Biochemist: The target is a thioredoxin family protein from Microbacteriaceae, possibly one domain of it: MDIELLHIDDCPSWVDTRRRLEAALRATGFGDTPIRLRVVTTGEEAARLRFAGSPTILLDGADLFPGGEPASDVACRVYATPTGLAGLPTTEQLIDAIASRAR

The starting design is a 76-residue minibinder: RRRRLHIRPRLEPPEDDDIAYAHISDGEGLDVTLPIPWPAGLPREAVDVEFIVDISDDGGITVRPADEAFRRRRLR

This is the structural model for those sequences.
């Protein structure tokens, strides 16, 4: 299992996203899986890396959340959560997404 | 069908850190508050900042400032 967190410094929600992702990996039995951080700096890089706005989380190279569309620019991503729109997913959303993708 | 919105919230300067909170709302279904770093060198006073909101056909949403001061103040 390969986990990457793509982010930009202009969208600081990645800090809390990393923390939640660490908790979700522990909760799903992947607590030893490292999170690879990558800063996206150009639109060309964003397209090449399948960046859908900051933060983007890739599990084995695929976006963990459906509905993500590769961004042509560096941008902040907005997630739909049970309580409304937010700049990062909830820990529960991360747990569910990892559990659905992992075997 | 992809949509692009231009929204110009008023940002209040942060008091004790470098993070402002941009309230992005179109008065309908879009309502989100995002933490945005306050650019070094920008005066600490309230300012109207244009943001571009892209909404994809699949419902994916991204937000970025259109204002140059909020986009490119970091060293790489």
């Amino acid at each position: 299992m390969d986990i990457e967190l793509l982010h930009i410094d202009d969208c600081p929600s990645w800090v809390d996203t990393r923390r939640r992702l660490e908790a979700a990996l522990r909760a799903t039995g992947f607590g030893d899986t490292p999170i690879r951080l990558r800063v996206v700096t150009t639109g060309e890089e964003a397209a090449r890396l399948r960046f859908a706005g900051s933060p983007t989380i890739l599990l084995d190279g695929a976006d963990l959340f459906p509905g993500g569309e590769p961004a042509s620019d560096v941008a902040c991503r907005v997630y739909a959560t049970p309580t409304g729109l937010a700049g990062l997913p909830t820990t529960e959303q991360l747990i569910d997404a990892i559990a659905s993708r992992a075997r | 069908r992809r949509r692009r919105l231009h929204i110009r919230p008023r940002l209040e300067p942060p008091e004790d850190d470098d993070i402002a909170y941009a309230h992005i709302s179109d008065g309908e279904g879009l309502d989100v508050t995002l933490p945005i770093p306050w650019p070094a060198g920008l005066p600490r006073e309230a300012v109207d900042v244009e943001f571009i909101v892209d909404i994809s056909d699949d419902g994916g949403i991204t937000v970025r400032p259109a204002d140059e001061a909020f986009r490119r103040r970091r060293l790489r």

What is the site like?

Structural biologist: It is mostly loops. The target offers backbone hydrogen bonds at Cys76 and Val78, nonpolar surface at Pro12, Ala75 and Leu85, and acidic groups at Asp9, Asp10, Glu69 and Asp73. All structures and effects here are a model's predictions, plausible but unconfirmed by experiment.

Swapped residues are always the binder's, and the partners they touch are the target's. Each step is compared with the reference, the best design so far.

Biochemist: What happens with isoleucine in place of Leu34?

Structural biologist: Leu34, on the third strand, grazes Cys76, Val78 and Gly87. The swap brings a large predicted loss. Isoleucine rests against Cys76, while binder Thr62 loses its contact with Ala75. Branching closer to the backbone may disturb the fit.

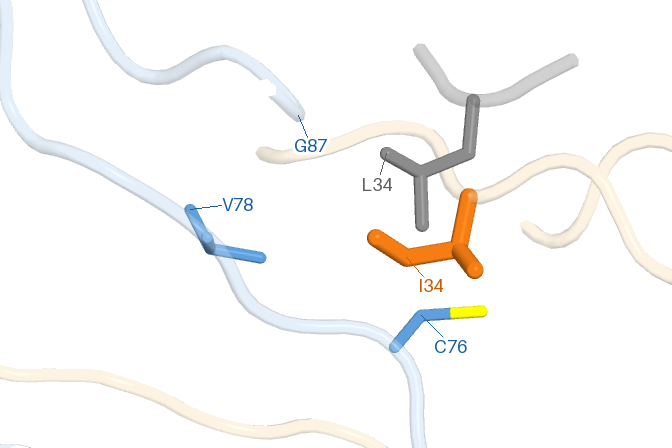
Isoleucine (orange) in place of Leu34 (gray), with target Cys76, Val78 and Gly87 (blue). Here and below, any dashes link polar atoms that lie close in one sampled model; the discussion ignores those that don't recur across predictions.

Biochemist: And asparagine in place of Arg2?

Structural biologist: This loop arginine forms a salt bridge with Glu69. Predicted affinity decreases sharply, and the model cannot place the binder reliably. A short, neutral side chain probably cannot replace that charge pairing.

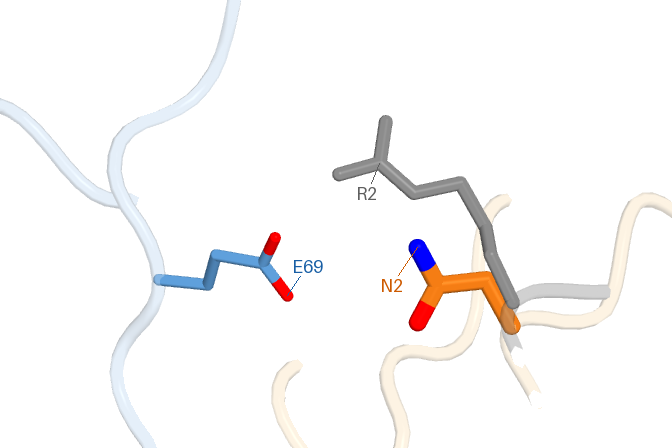
Asparagine in place of Arg2, with target Glu69.

Biochemist: What about phenylalanine in place of Ile36?

Structural biologist: Ile36, on the third strand, only brushes Asp10. The variant ranks higher and becomes the reference. Phenylalanine lies against Cys76, so its ring probably reaches nonpolar surface that isoleucine misses.

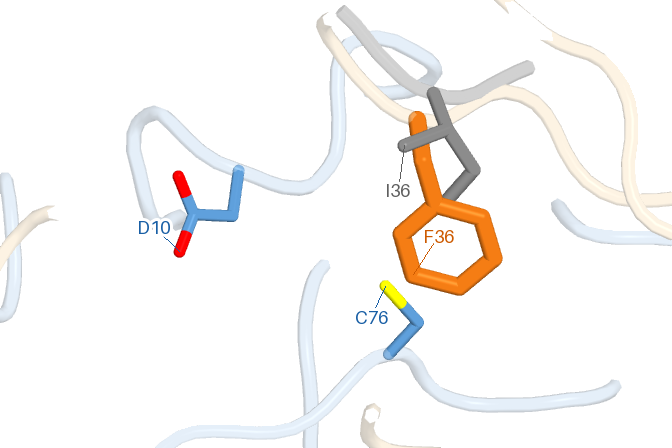
Phenylalanine in place of Ile36, with target Asp10 and Cys76.

Biochemist: Next, arginine in place of Pro37, valine in place of Ile61 and tyrosine in place of Arg64?

Structural biologist: Pro37 contacts Asp10. On the fifth strand, Ile61 pairs backbones with Val78 and Arg64 leans on Ala75. The predicted loss is large. Arginine adds a salt bridge to Asp9 and a backbone hydrogen bond with Asp10, and the other two keep their partners, so the contacts don't explain it.

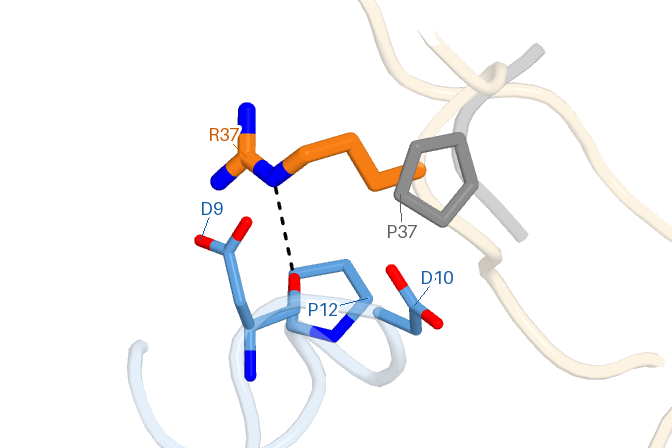
Arginine in place of Pro37, with target Asp9, Asp10 and Pro12.

Biochemist: Leucine in place of Asp31, with glutamate in place of both Asp58 and Arg71?

Structural biologist: The originals skim Leu85, Gly67 and Asp73, respectively. This design ranks far lower, with no dependable binding arrangement. Glutamate at 71 might repel target Asp73, though that swap isn't isolated.

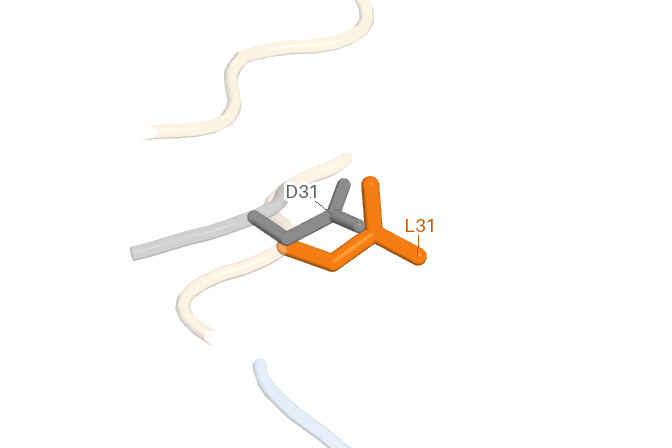
Leucine in place of Asp31, with no target residue close enough to draw.

Biochemist: How about tyrosine in place of both Gly60 and Arg72, plus methionine in place of Arg73?

Structural biologist: Gly60 grazes Gly67; on the helix, Arg73 grazes Asp9 and Arg72 has no steady partner. Predicted affinity decreases. Tyr60 meets Ala52, Gly67 and Gly68 and hydrogen-bonds to target Asp63, while both new helix residues brush Asp10. Losing glycine's flexibility, or two positive charges near an acidic loop, may outweigh those contacts.

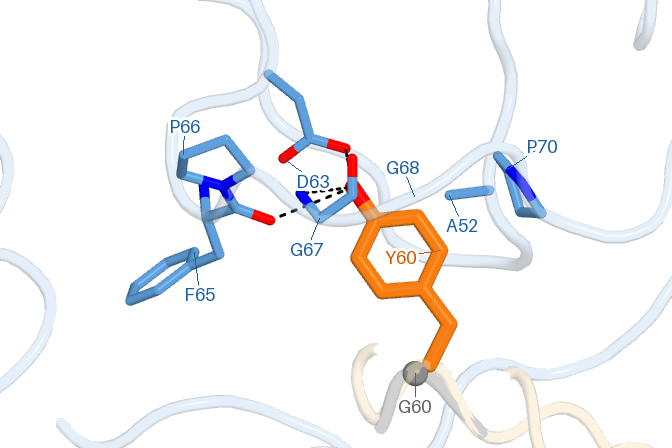
Tyrosine in place of Gly60, with target Ala52, Asp63, Gly67 and Gly68.

Biochemist: What does arginine in place of Pro37 do alone?

Structural biologist: Proline sits against Asp10, and replacing it leaves predicted affinity about unchanged. Arginine again bonds with Asp9 and Asp10, perhaps just repaying the cost of shedding water and losing rigidity. The earlier loss therefore probably involves Val61, Tyr64 or both. The reference keeps proline.

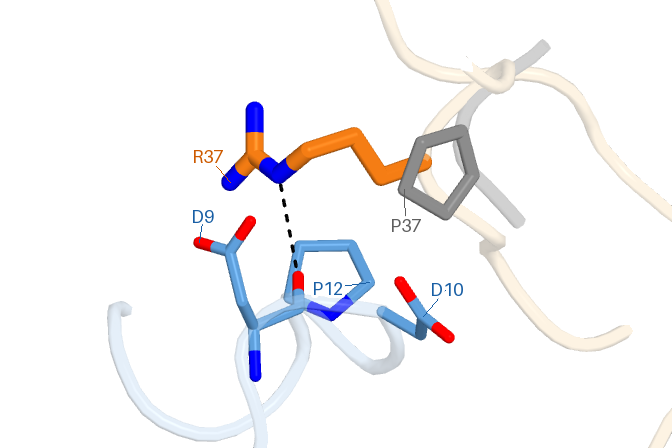
Arginine in place of Pro37, with target Asp9, Asp10 and Pro12.

Biochemist: And tyrosine in place of Leu34?

Structural biologist: In this reference, leucine lightly touches Val78 and Gly87. There is a large predicted loss, and the binder's position becomes uncertain. Since isoleucine also fares badly, this spot seems to need leucine's particular shape.

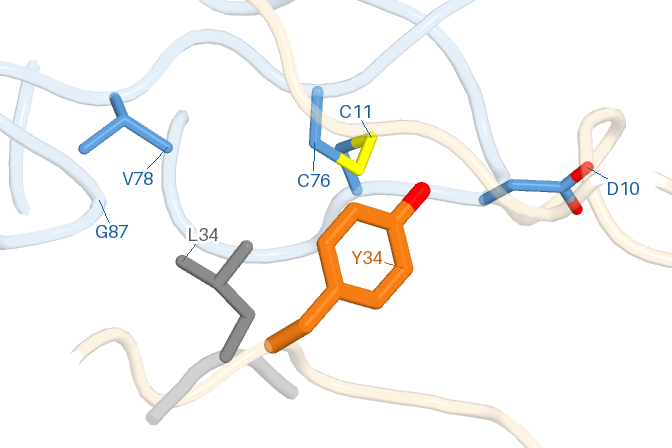
Tyrosine in place of Leu34, with target Cys76, Val78 and Gly87.

Biochemist: Take tyrosine in place of Asp31, glutamine in place of both Ser56 and Asp58, and serine in place of Phe70.

Structural biologist: All make faint contacts: Asp31 with Leu85, Ser56 with Gly67 and Glu69, Asp58 with Gly67, and Phe70 with Asp10. The combination ranks far lower. No trustworthy complex emerges, and the cause can't be assigned to one swap.

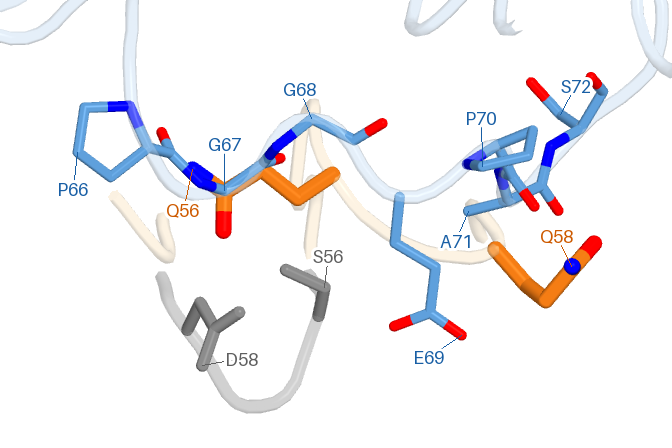
Glutamine in place of Ser56 and Asp58, with target Pro66 through Ser72.

Biochemist: What about just glutamine in place of Asp31?

Structural biologist: Aspartate sits at the fringe of Leu85. This step is a predicted loss. Glutamine touches Leu85 just as faintly, and binder Arg72 gains a hydrogen bond to Asp10, so the contacts offer no clear reason.

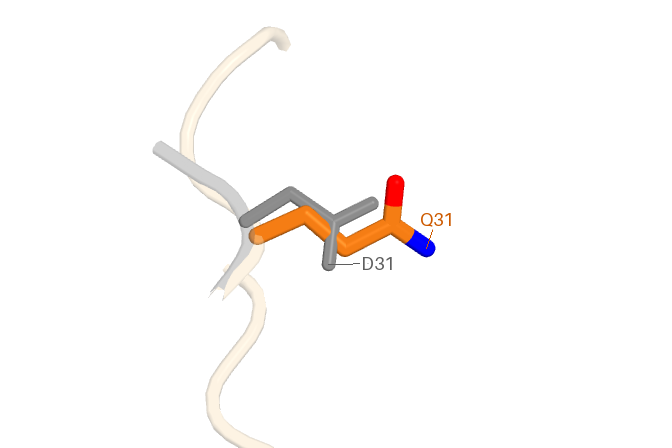
Glutamine in place of Asp31, with no target residue close enough to draw.

Biochemist: Alanine in place of Pro35, leucine in place of Ile61 and isoleucine in place of Phe70?

Structural biologist: Pro35 rests on Pro12, Ile61 holds Val78, and Phe70 skims Asp10. Predicted affinity decreases steeply, leaving no reliable placement. All the replacements are nonpolar, which suggests that shape or backbone stiffness matters here.

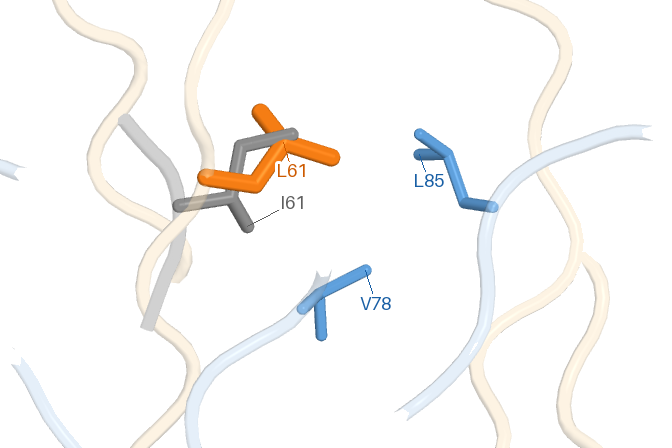
Leucine in place of Ile61, with target Val78 and Leu85.

Biochemist: Now asparagine in place of both Leu34 and Arg72, glutamate in place of Gly60 and tryptophan in place of Val63?

Structural biologist: Val63 pairs backbones with Cys76. Leu34 brushes Val78 and Gly87, Gly60 brushes Gly67, and Arg72 has no regular partner. The design ranks far lower, and its docking is unresolved. Bulky tryptophan could disrupt the pairing, although losing Leu34 might be enough.

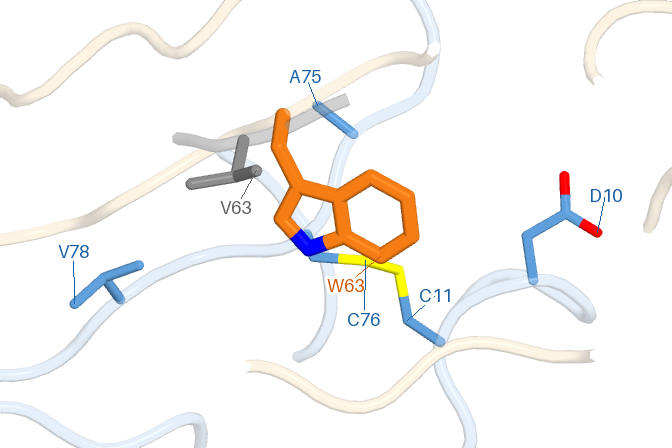
Tryptophan in place of Val63, with target Ala75, Cys76 and Val78.

Biochemist: And threonine in place of Ser56?

Structural biologist: This fourth-strand serine just reaches Gly67 and Glu69. The predicted loss is large, with no convincing bound structure. The extra methyl group may crowd that target loop or alter the binder's own backbone.

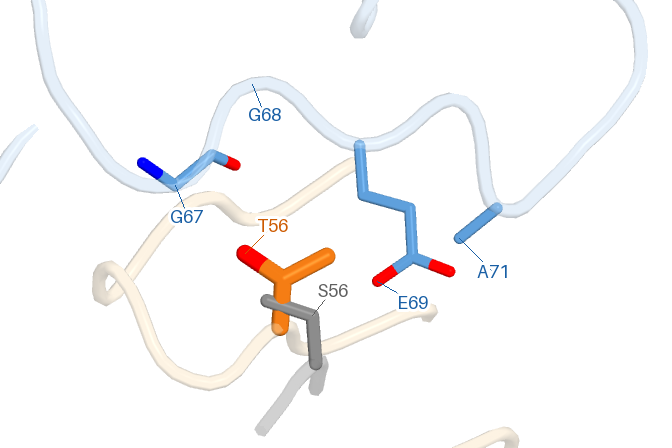
Threonine in place of Ser56, with target Gly67, Gly68 and Glu69.

Biochemist: Lysine in place of Phe36?

Structural biologist: The ring covers Cys76. Predicted affinity decreases greatly, and the binder has no well-defined position. A flexible, charged side chain probably suits this nonpolar spot poorly.

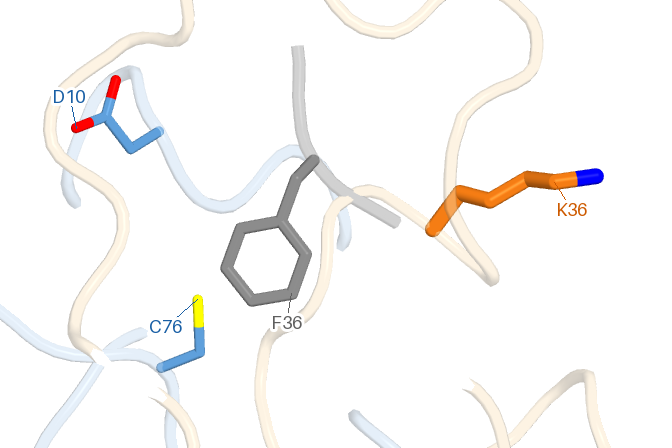
Lysine in place of Phe36, with target Asp10 and Cys76.

Biochemist: Consider isoleucine in place of Arg2, tryptophan in place of Val32, lysine in place of Ser56 and valine in place of Arg64.

Structural biologist: Val32 nestles among Val78, Leu85 and Ala86, and Arg64 lies on Ala75. Arg2 now only grazes Ser72, as Ser56 does Gly67 and Glu69. This ranks far lower, without a credible complex. Positions 2 and 56 are each sensitive alone, and tryptophan may overfill valine's space.

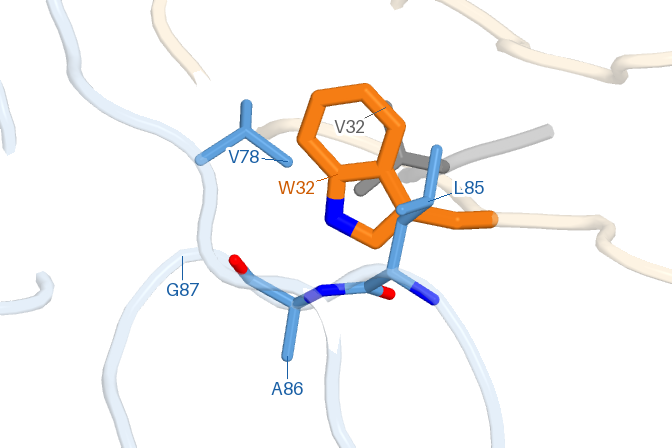
Tryptophan in place of Val32, with target Val78, Leu85 and Ala86.

Biochemist: Histidine in place of Asp54, valine in place of Thr62 and methionine in place of Arg64?

Structural biologist: Asp54 has no stable contact, Thr62 skims Ala52, Gly53 and Ala75 through Arg77, and Arg64 meets Ala75. A large predicted loss follows, and the geometry is uncertain. Removing polar groups from the fifth strand may unsettle it, but the swaps can't be separated.

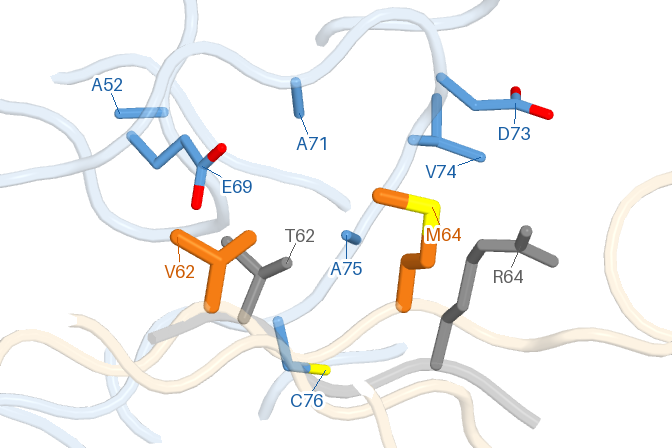
Valine in place of Thr62 and methionine in place of Arg64, with target Ala52, Asp73 and Ala75.

Biochemist: What about arginine in place of Pro37, serine in place of Asp58, and phenylalanine in place of both Arg74 and Leu75?

Structural biologist: Pro37 contacts Asp10, Asp58 grazes Gly67, and the other two lack steady partners. Predicted affinity increases, and all four swaps enter the reference. Arg37 hydrogen-bonds to the backbone of Asp9 and Asp10, and Ser58 to that of Gly67. Phe75 settles against Asp10, Phe74 stays unengaged, and binder Leu34 closes onto Val78. Arg37 alone is neutral, so the gain probably needs the others, perhaps through added packing or less negative charge near an acidic target loop.

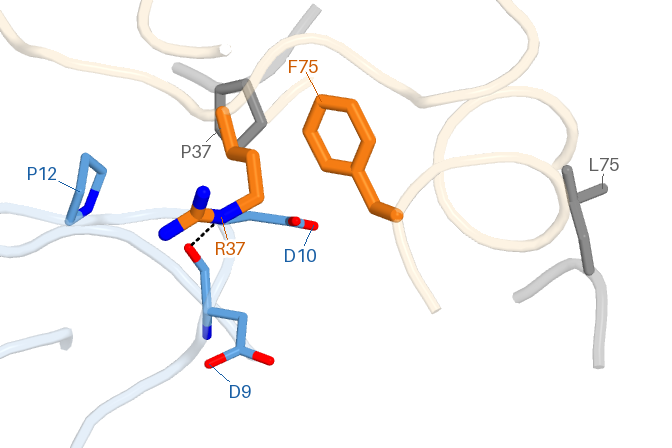
Arginine in place of Pro37 and phenylalanine in place of Leu75, with target Asp9, Asp10 and Pro12.

Biochemist: Leucine in place of Ile24, phenylalanine in place of Leu30 and alanine in place of Gly60?

Structural biologist: Ile24 has no lasting contact, Leu30 brushes Leu85, and Gly60 brushes Gly67. Together they give a predicted gain and a new reference. Phe30 presses on Leu85, Ala60 fits against Gly68 and Glu69, and Leu24 finds no partner. Binder Phe75 reaches Ala75 and Arg76 pairs backbones with Asp10, though Val32 releases Val78. Closer packing at the edges may explain the gain, but no swap is isolated.

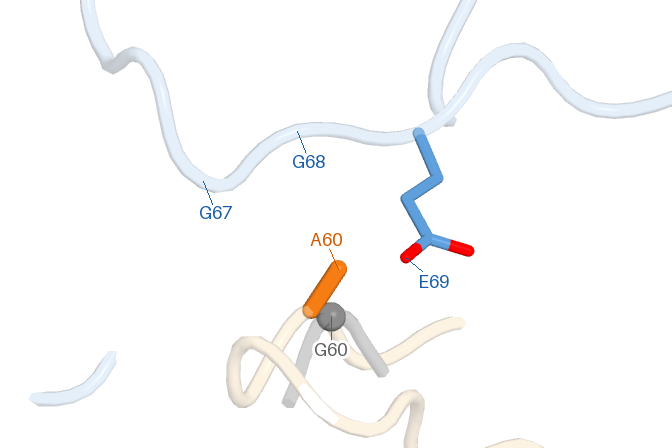
Alanine in place of Gly60, with target Gly67, Gly68 and Glu69.

Biochemist: And glycine in place of Ile19, histidine in place of Arg64 and alanine in place of Glu68?

Structural biologist: Ile19 rests on Pro12 and Arg64 on Ala75, while Glu68 has no consistent partner. The variant ranks far lower. Histidine keeps Ala75, but glycine gives up Pro12, and binder Phe36 and Phe75 lose Cys76 and Asp10, respectively. Removing isoleucine may loosen that whole side of the interface.

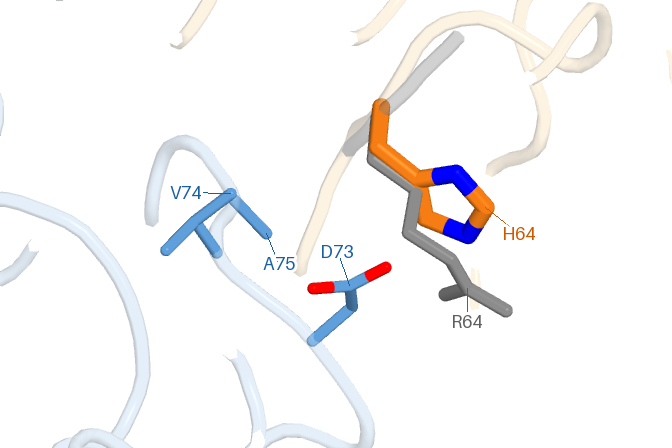
Histidine in place of Arg64, with target Asp73, Val74 and Ala75.

Biochemist: Which design is best overall?

Structural biologist: The one carrying Leu24, Phe30, Phe36, Arg37, Ser58, Ala60, Phe74 and Phe75, which ranks far higher than the start and has a confidently predicted interface: RRRRLHIRPRLEPPEDDDIAYAHLSDGEGFDVTLPFRWPAGLPREAVDVEFIVDISDSGAITVRPADEAFRRRFFR

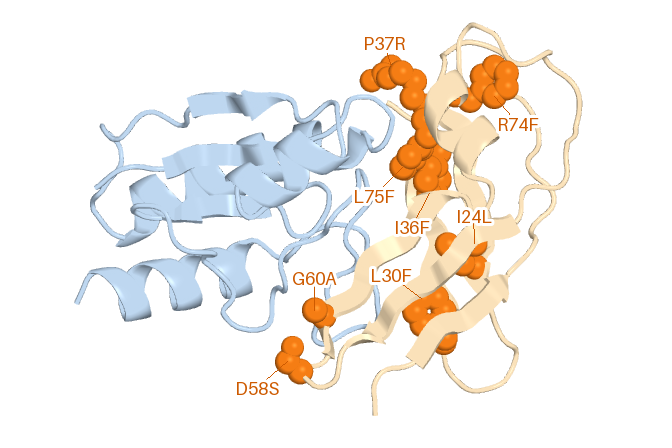
The final complex, with the target pale blue, the binder pale orange and side chains that differ from the start as orange spheres.

Biochemist: So what does this target want from a binder?

Structural biologist: The predictions favor backbone pairing from binder Ile61 and Val63 to target Val78 and Cys76, surrounded by fitted nonpolar side chains. An aromatic ring at 36, against Cys76, has the clearest support. Binder Ile19 and Pro35 cover Pro12, Phe30 and Val32 cover Leu85, Leu34 meets Val78, and Phe75 spans the loops holding Cys11 and Cys76.

Around that core, they favor polar partners for the acidic loops: binder Arg2, Ser56 and Ser58 at Glu69, with small Ala60 alongside, Arg71 at Asp73, and hydrogen bonds from Arg37 and Arg76 to the backbone of Asp9 and Asp10.

They disfavor reshaping Leu34, enlarging Ser56, putting lysine at 36, and replacing Arg2 or Asp31. Every combination that alters binder positions 61 to 64 also ranks far lower, and extra contacts alone do not ensure a predicted gain.